# Substitutions in a nanobody against methylmalonyl-CoA epimerase

The target is a bacterial methylmalonyl-CoA epimerase.

Target sequence: MIKKINHVGVAVKDLDKAVSLFENAFGAKVIFRKVFEDQKLESAMVSMGENRFELSQTIDPDGVMGKFIENRGEGIHHVSLQVEDMEKAIAHFENQGLKVVGKGTVGSGGNKICFLHPKDIFGVLIEIIEPAKG

Starting nanobody, numbered sequentially along the chain: QVQLQESGGGLVQAGGSLRLSCTYSGQGFSTSDMGWFRQAPGKERETVATISWTGRSTQYADAVKGRFTISRDNAKDTVYLEMNSLKPEDTAVYYCASNYLLLPPGIFDNWGQGTQVTVSS

Predicted complex (target, then binder):
């Protein structure tokens, strides 16, 4: 069962400019900004009320955001949906005929994540996240 | 949809060489990361080698470094694994796989049927 949209991921060419735009136009506040060396990108998580956007700039053209921008330009890369119980969610999604990939991935802070393959969801990459217990 | 077909497996003596090919059918080869994986009987599937969509970045399992080479030919929508100095431990079914454009690195979502490589003493 989906509880809420956790965040929307956006690929950008210039993270400083993107953060400034979100701050100035939308009143966004930076929650954190970090380099993720394994994914070859730098991200800023920004909030606007209860809504969050993850703005990501590639560090390397071979990385996932570099590949995305080369093929599709800047824009929405994924939508992250929050669940309470990852194992129950996966079982439900597979029962609905959706392809789940990346099972068993654990993010920083102990969050469990996986993905729904976009081919069955109109080309939208859905990330599923279960926040670490408290 | 994307289909992957491996070829070039077979029986070879230790110390010998083989070249595996994987033909990619469908859209998106030029934006796909590609990989070779293997599975011996009773063992889990393991990564052998990967190559980025640009061809600039490659990774190899420690057991095959210096002996195997992954490459890609975008004109033929094909990825290769050149296997030299083969050992009996290399005996396995070898699978080709691709990574869809949006997926994080290391999540391979399309798989071939596999080709058997048997290395005899």
């Amino acid at each position: 069962m989906i509880k809420k949209i956790n965040h929307v991921g956006v690929a950008v060419k210039d993270l400083d400019k993107a953060v400034s735009l979100f701050e100035n136009a939308f009143g966004a506040k930076v929650i954190f900004r970090k380099v993720f060396e394994d994914q070859k990108l730098e991200s800023a998580m920004v909030s606007m009320g209860e809504n969050r956007f993850e703005l990501s700039q590639t560090i390397d053209p071979d990385g996932v955001m570099g590949k995305f921008i080369e093929n599709r330009g800047e824009g929405i890369h994924h939508v992250s949906l929050q669940v309470e119980d990852m194992e129950k969610a996966i079982a439900h999604f597979e029962n609905q005929g959706l392809k789940v990939v990346g099972k068993g991935t654990v993010g920083s802070g102990g969050n469990k994540i996986c993905f729904l393959h976009p081919k069955d969801i109109f080309g939208v990459l859905i990330e599923i996240i279960e926040p670490a217990k408290g | 949809q994307v289909q992957l077909q491996e070829s070039g497996g077979g029986l070879v003596q230790a110390g010998g060489s083989l070249r595996l090919s994987c033909t990619y059918s469908g859209q998106g080869f030029s934006t796909s990361d590609m990989g070779w994986f293997r599975q011996a009987p009773g063992k889990e599937r393991e990564t052998v080698a990967t190559i980025s969509w640009t061809g600039r970045s490659t990774q190899y399992a420690d057991a095959v470094k210096g002996r195997f080479t992954i490459s890609r030919d975008n004109a033929k929508d094909t990825v290769y694994l050149e296997m030299n100095s083969l050992k009996p431990e290399d005996t396995a079914v070898y699978y080709c796989a691709s990574n869809y454009l949006l997926l994080p690195p290391g999540i391979f979502d399309n798989w071939g049927q596999g080709t058997q490589v048997t290395v005899s003493s």

Every structure and outcome described here is computed, and none comes from a measurement.

## Asp109Asn

Binder Asp109, in CDR3, hydrogen-bonds to target His117, rests against it, and makes a backbone hydrogen bond to target Lys99. Asparagine is predicted to be severely damaging, so the starting design remains the incumbent. No reliable pose emerges. Since the two side chains are nearly the same size, the negative charge or the hydrogen-bonding pattern probably matters.

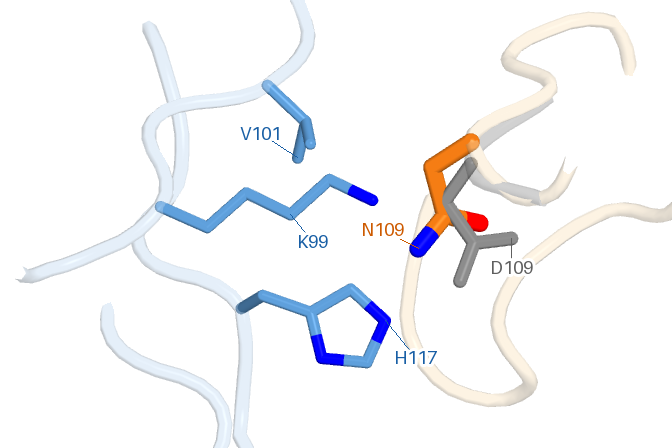
Asp109Asn laid onto the incumbent's pose, with the old side chain gray, the new one orange, and target Lys99, Val101 and His117 blue. Dashes in these pictures mark polar contacts in a single prediction; the text goes by what most predictions agree on, which may be fewer bonds.

## Pro105Asp

In CDR3, binder Pro105 lies against target Val64. The aspartate variant comes out ahead in the prediction and becomes the incumbent. Asp105 touches target Gly63 and Val64, hydrogen-bonds to the Val64 backbone and makes a backbone hydrogen bond to Gln39. Binder Ser57 also gains a bond to target Asp62. These added polar contacts plausibly explain the gain.

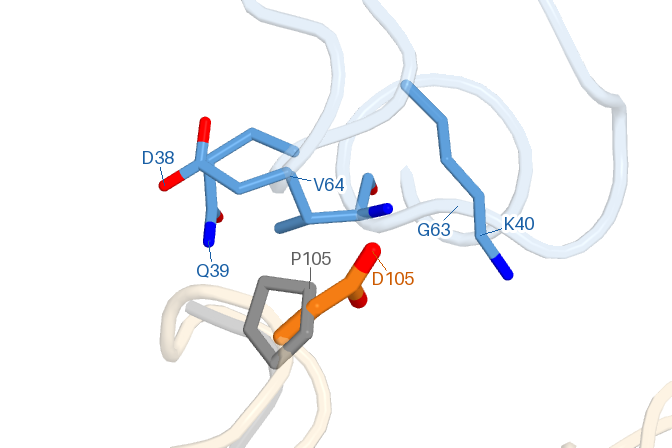
Pro105Asp beside target Gln39, Gly63 and Val64.

## Ser57Thr

This substitution adds a methyl group to binder Ser57, the CDR2 residue now bonded to target Asp62. It is predicted to be tolerated without benefit and is not retained. Threonine makes the same hydrogen bond, which suggests that either hydroxyl serves.

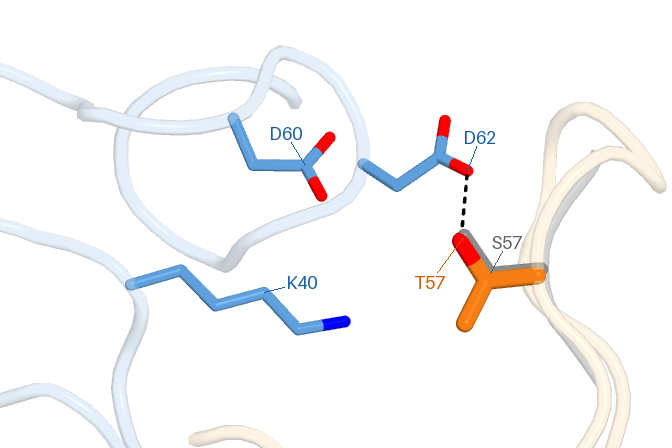
Ser57Thr near target Lys40, Asp60 and Asp62.

## Asn99Phe

Binder Asn99, in CDR3, hydrogen-bonds to target Lys67. The phenylalanine variant scores far below the incumbent and cannot be placed with confidence. A bulky ring with no polar group is probably a poor neighbor for the lysine.

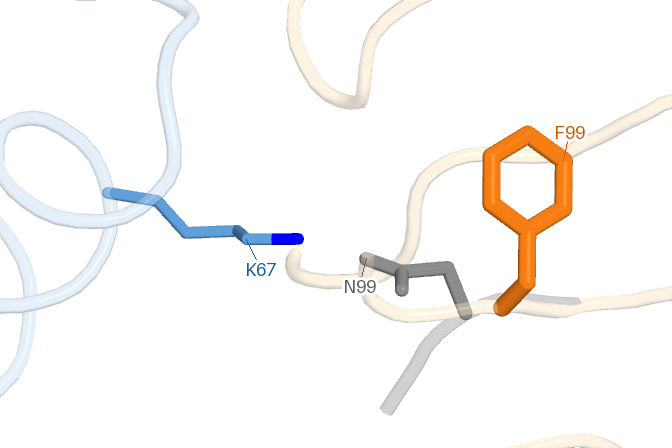
Asn99Phe superimposed on the incumbent's pose, with target Lys67.

## Asp109Gly

Glycine removes the binder side chain that meets target His117. The substitution is predicted to destabilize the complex. The backbone bond to target Lys99 survives, but both His117 interactions disappear, pointing to a contribution from the carboxylate itself.

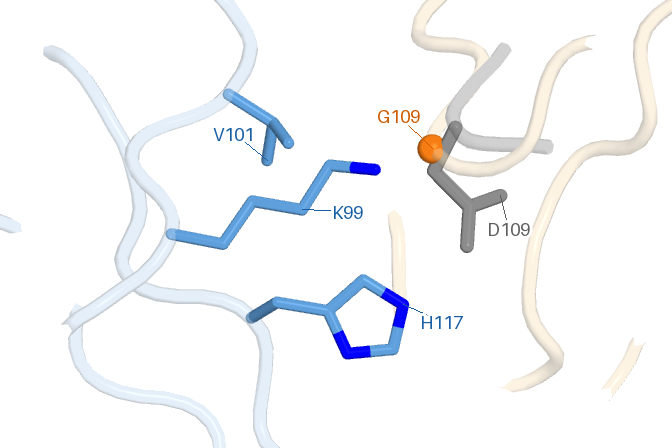
Asp109Gly with target Lys99, Val101 and His117.

## Pro104Asp

Binder Pro104, in CDR3, sits against target Phe115. With aspartate there, the nanobody is expected to be a much weaker binder, and its pose is uncertain. Likely causes are a charge placed against an aromatic surface and the loss of proline's restraint on the loop.

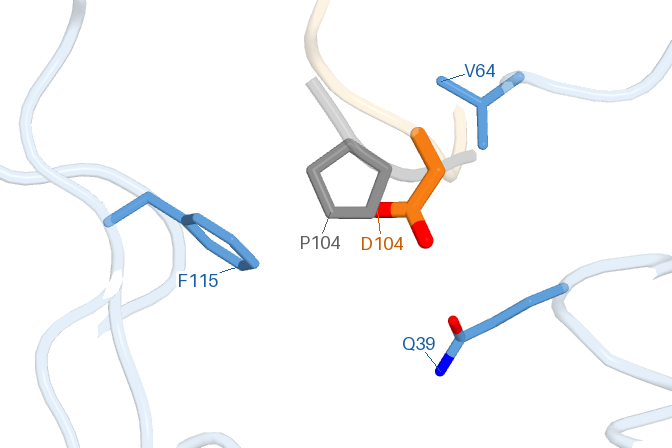
Pro104Asp with target Gln39, Val64 and Phe115.

## Leu102Met

Binder Leu102, in CDR3, nestles among target Phe68, Pro118 and Leu125 and makes a backbone hydrogen bond to His77. Methionine scores about level with the incumbent and is not adopted. It preserves these contacts and reaches target Arg72, to which binder Tyr100 gains a hydrogen bond. The hydrophobic patch appears to accept either side chain.

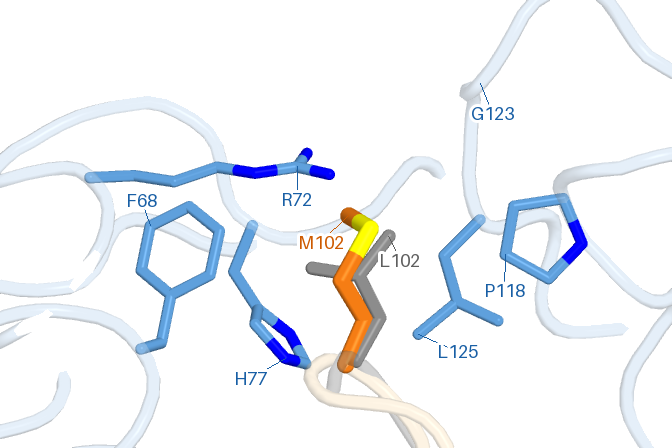
Leu102Met among target Phe68, Arg72, His77, Pro118 and Leu125.

## Asn99Gln

Glutamine lengthens by one methylene the binder amide that bonds to target Lys67. The substitution is predicted to be advantageous and is carried forward. Gln99 only grazes Lys67, and binder Asp105 loses its contact with target Gly63 and its bond to the Val64 backbone, while binder Tyr100 gains a bond to target Arg72. These mixed changes do not clearly explain the improvement.

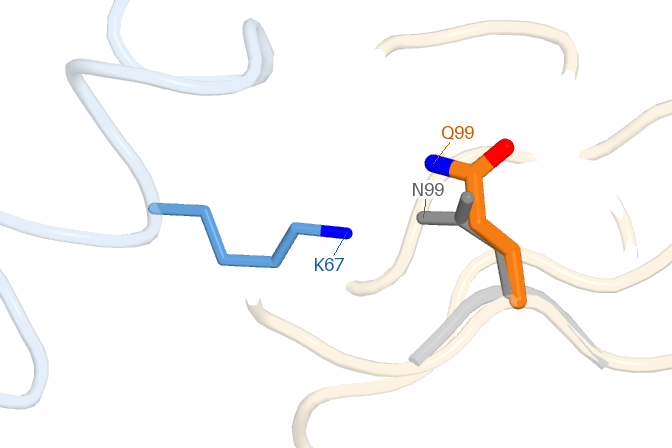
Asn99Gln beside target Lys67.

## Leu101Asp

Binder Leu101, in CDR3, contacts target Lys67, Asn71 and Arg72. The aspartate variant comes out about even in the prediction, so the incumbent stands. Asp101 still touches Lys67, hydrogen-bonds to Asn71 and forms a salt bridge with Arg72. Binder Trp53 also engages target Pro61, and binder Arg56 pairs with target Asp60. The cost of desolvating a carboxylate may offset these gains.

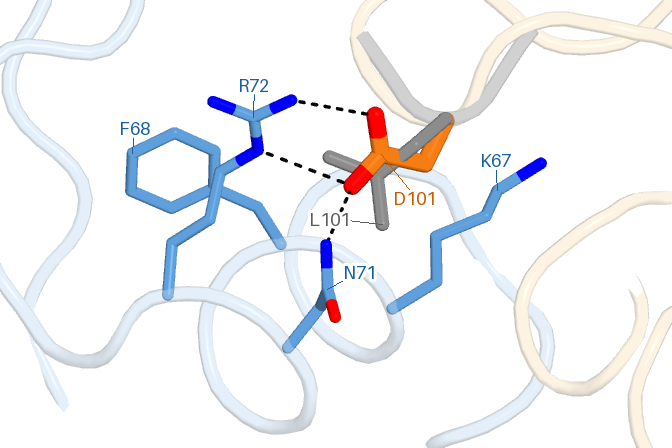
Leu101Asp with target Lys67, Asn71 and Arg72.

## Asp109Tyr

Tyrosine puts a large aromatic ring in place of the binder carboxylate beside target His117. The variant falls far behind in the prediction, with no dependable pose. Crowding may contribute, but the loss of the carboxylate is what it shares with the asparagine and glycine variants.

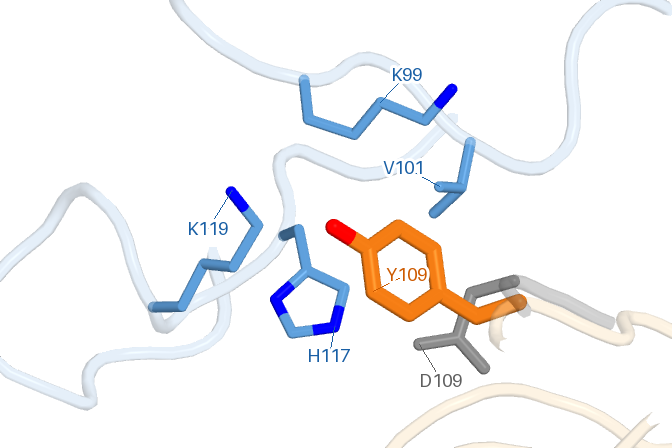
Asp109Tyr with target Lys99, His117 and Lys119.

## Thr31Tyr, Leu101Asp and Leu102Met

Binder Thr31, in CDR1, only brushes target Lys67 and Asn71. Its substitution is combined with those of binder Leu101, beside target Arg72, and binder Leu102, on the patch around target Phe68. Together they are predicted to stabilize the complex, and all three enter the incumbent.

Tyr31 lies against target Glu70 and Asn71, while Asp101 and Met102 repeat the contacts they made singly. Binder Trp53 gains a hydrogen bond to the target Pro61 backbone and binder Gln99 gains one to target Lys67, although binder Arg56 leaves target Asp62. The tyrosine is a plausible contributor, since the other two substitutions were each neutral, but its effect cannot be separated from that of the combination.

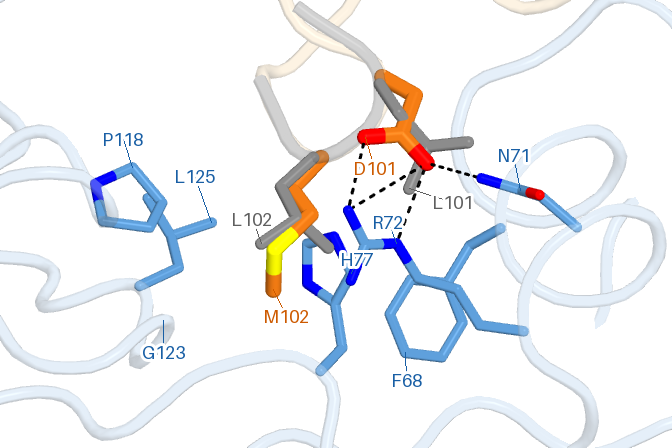
Leu101Asp and Leu102Met with target Phe68, Asn71, Arg72, Pro118 and Leu125.

## Tyr31Arg, Gln99Ser and Tyr100Thr

Binder Tyr31 covers target Glu70 and Asn71, and binder Gln99 bonds to target Lys67. Binder Tyr100 bonds to target Arg72 and touches His117 and Pro118. Replacing all three is predicted to be strongly damaging. Arg31 retains only Asn71, Ser99 scarcely reaches Lys67, and Thr100 trades the tyrosine's contacts for a backbone bond to Lys67. Lost aromatic packing is a likely cause, though no single substitution can be blamed.

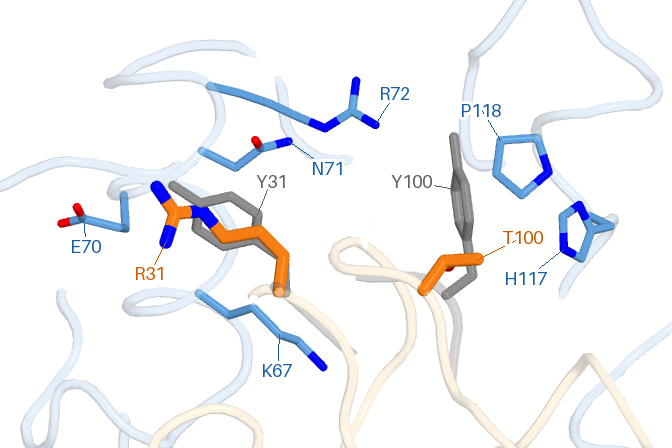
Tyr31Arg and Tyr100Thr with target Lys67, Glu70, Asn71, Arg72, His117 and Pro118.

## Ser52Lys

Binder Ser52, in CDR2, touches and hydrogen-bonds to target Asp62. The lysine variant scores above the incumbent and replaces it. Lys52 lies against Asp62 and bonds to its backbone, and binder Tyr31 gains contact with target Lys67. Binder Trp53 and Ser57 lose their bonds to target Pro61 and Asp62, respectively. A positive charge may suit this acidic loop, although no salt bridge is modelled for Lys52.

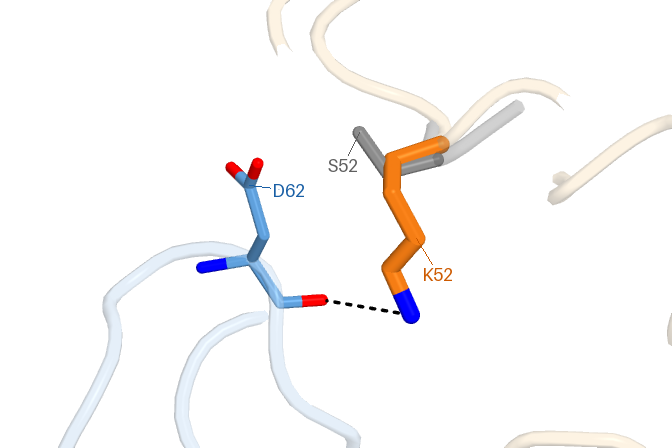
Ser52Lys beside target Asp62.

## Tyr31Asn

Binder Tyr31 now spans target Lys67, Glu70 and Asn71. The asparagine variant is expected to be a weaker binder. Asn31 touches and hydrogen-bonds to Asn71 but reaches neither of the others, suggesting that broad coverage is worth more here than one polar bond.

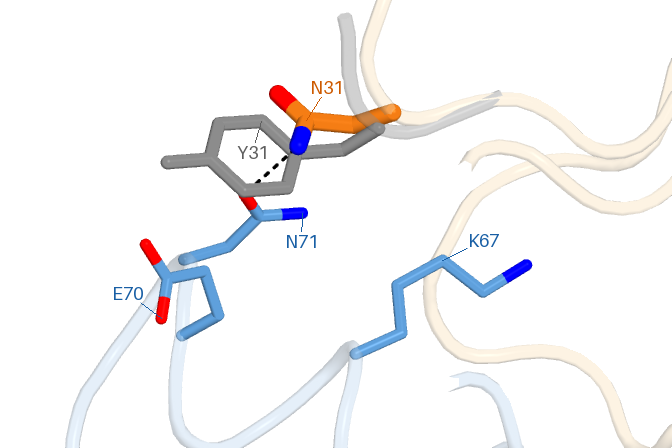
Tyr31Asn with target Lys67, Glu70 and Asn71.

## Trp53Tyr

In CDR2, binder Trp53 rests on target Asp62, Lys67 and Glu70 and bonds to the Asp62 backbone. Tyrosine comes out behind in the prediction. It hydrogen-bonds instead to target Glu70 and the Pro61 backbone and no longer packs against Glu70, while binder Asp105 loses its bond to the target Val64 backbone. The larger indole probably fills this site better.

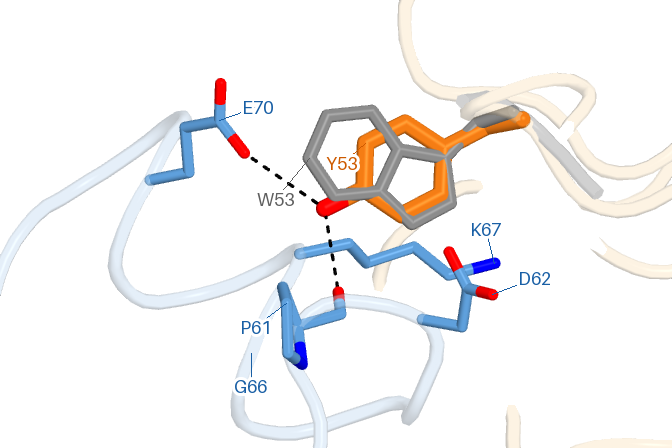
Trp53Tyr with target Pro61, Asp62, Lys67 and Glu70.

## Tyr31Leu, Asp33Gly and Gln99Glu

All three binder residues meet target Lys67: Tyr31 by packing, Asp33 of CDR1 by a salt bridge, and Gln99 by a hydrogen bond. The variant scores far below the incumbent and yields no trustworthy pose. Disturbing three partners of one lysine may be responsible, but their separate effects are unknown.

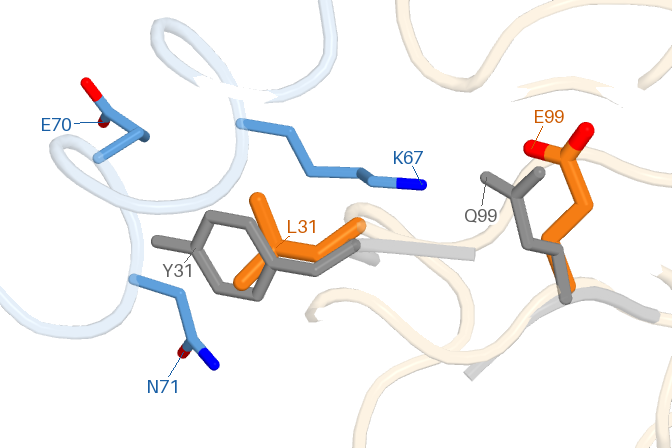
Tyr31Leu and Gln99Glu with target Lys67, Glu70 and Asn71.

## The final design and what the predictions favor

The best design carries Thr31Tyr, Ser52Lys, Asn99Gln, Leu101Asp, Leu102Met and Pro105Asp. It scores far above the starting nanobody, and its interface is predicted with confidence.

Final sequence: QVQLQESGGGLVQAGGSLRLSCTYSGQGFSYSDMGWFRQAPGKERETVATIKWTGRSTQYADAVKGRFTISRDNAKDTVYLEMNSLKPEDTAVYYCASQYDMLPDGIFDNWGQGTQVTVSS

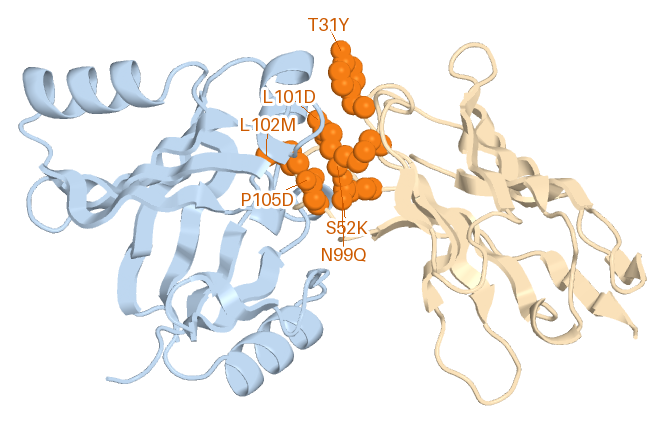
The final complex, with the target pale blue, the binder pale orange and the substituted side chains as orange spheres.

Along the target surface from Lys67 to Arg72, the predictions favor broad aromatic side chains, namely binder Tyr31 and Trp53, with polar partners for Lys67 at binder Asp33 and Gln99. Binder Tyr100 also contacts this surface, though neither it nor Asp33 is varied alone. Near target Asp62 and Val64, lysine at binder position 52 and aspartate at 105 are preferred, both bonding to target backbone.

Elsewhere in CDR3, the predictions favor keeping Asp109 against target His117 and Pro104 against target Phe115. Leucine or methionine at binder position 102 suits the hydrophobic patch. Taken singly, position 101 accepts leucine or aspartate, and position 57 serine or threonine.

The changes to avoid in the binder are removing the carboxylate at 109, placing one at 104, introducing a bulky nonpolar ring at 99, shrinking the aromatics at 31 or 53, and replacing several partners of target Lys67 at once.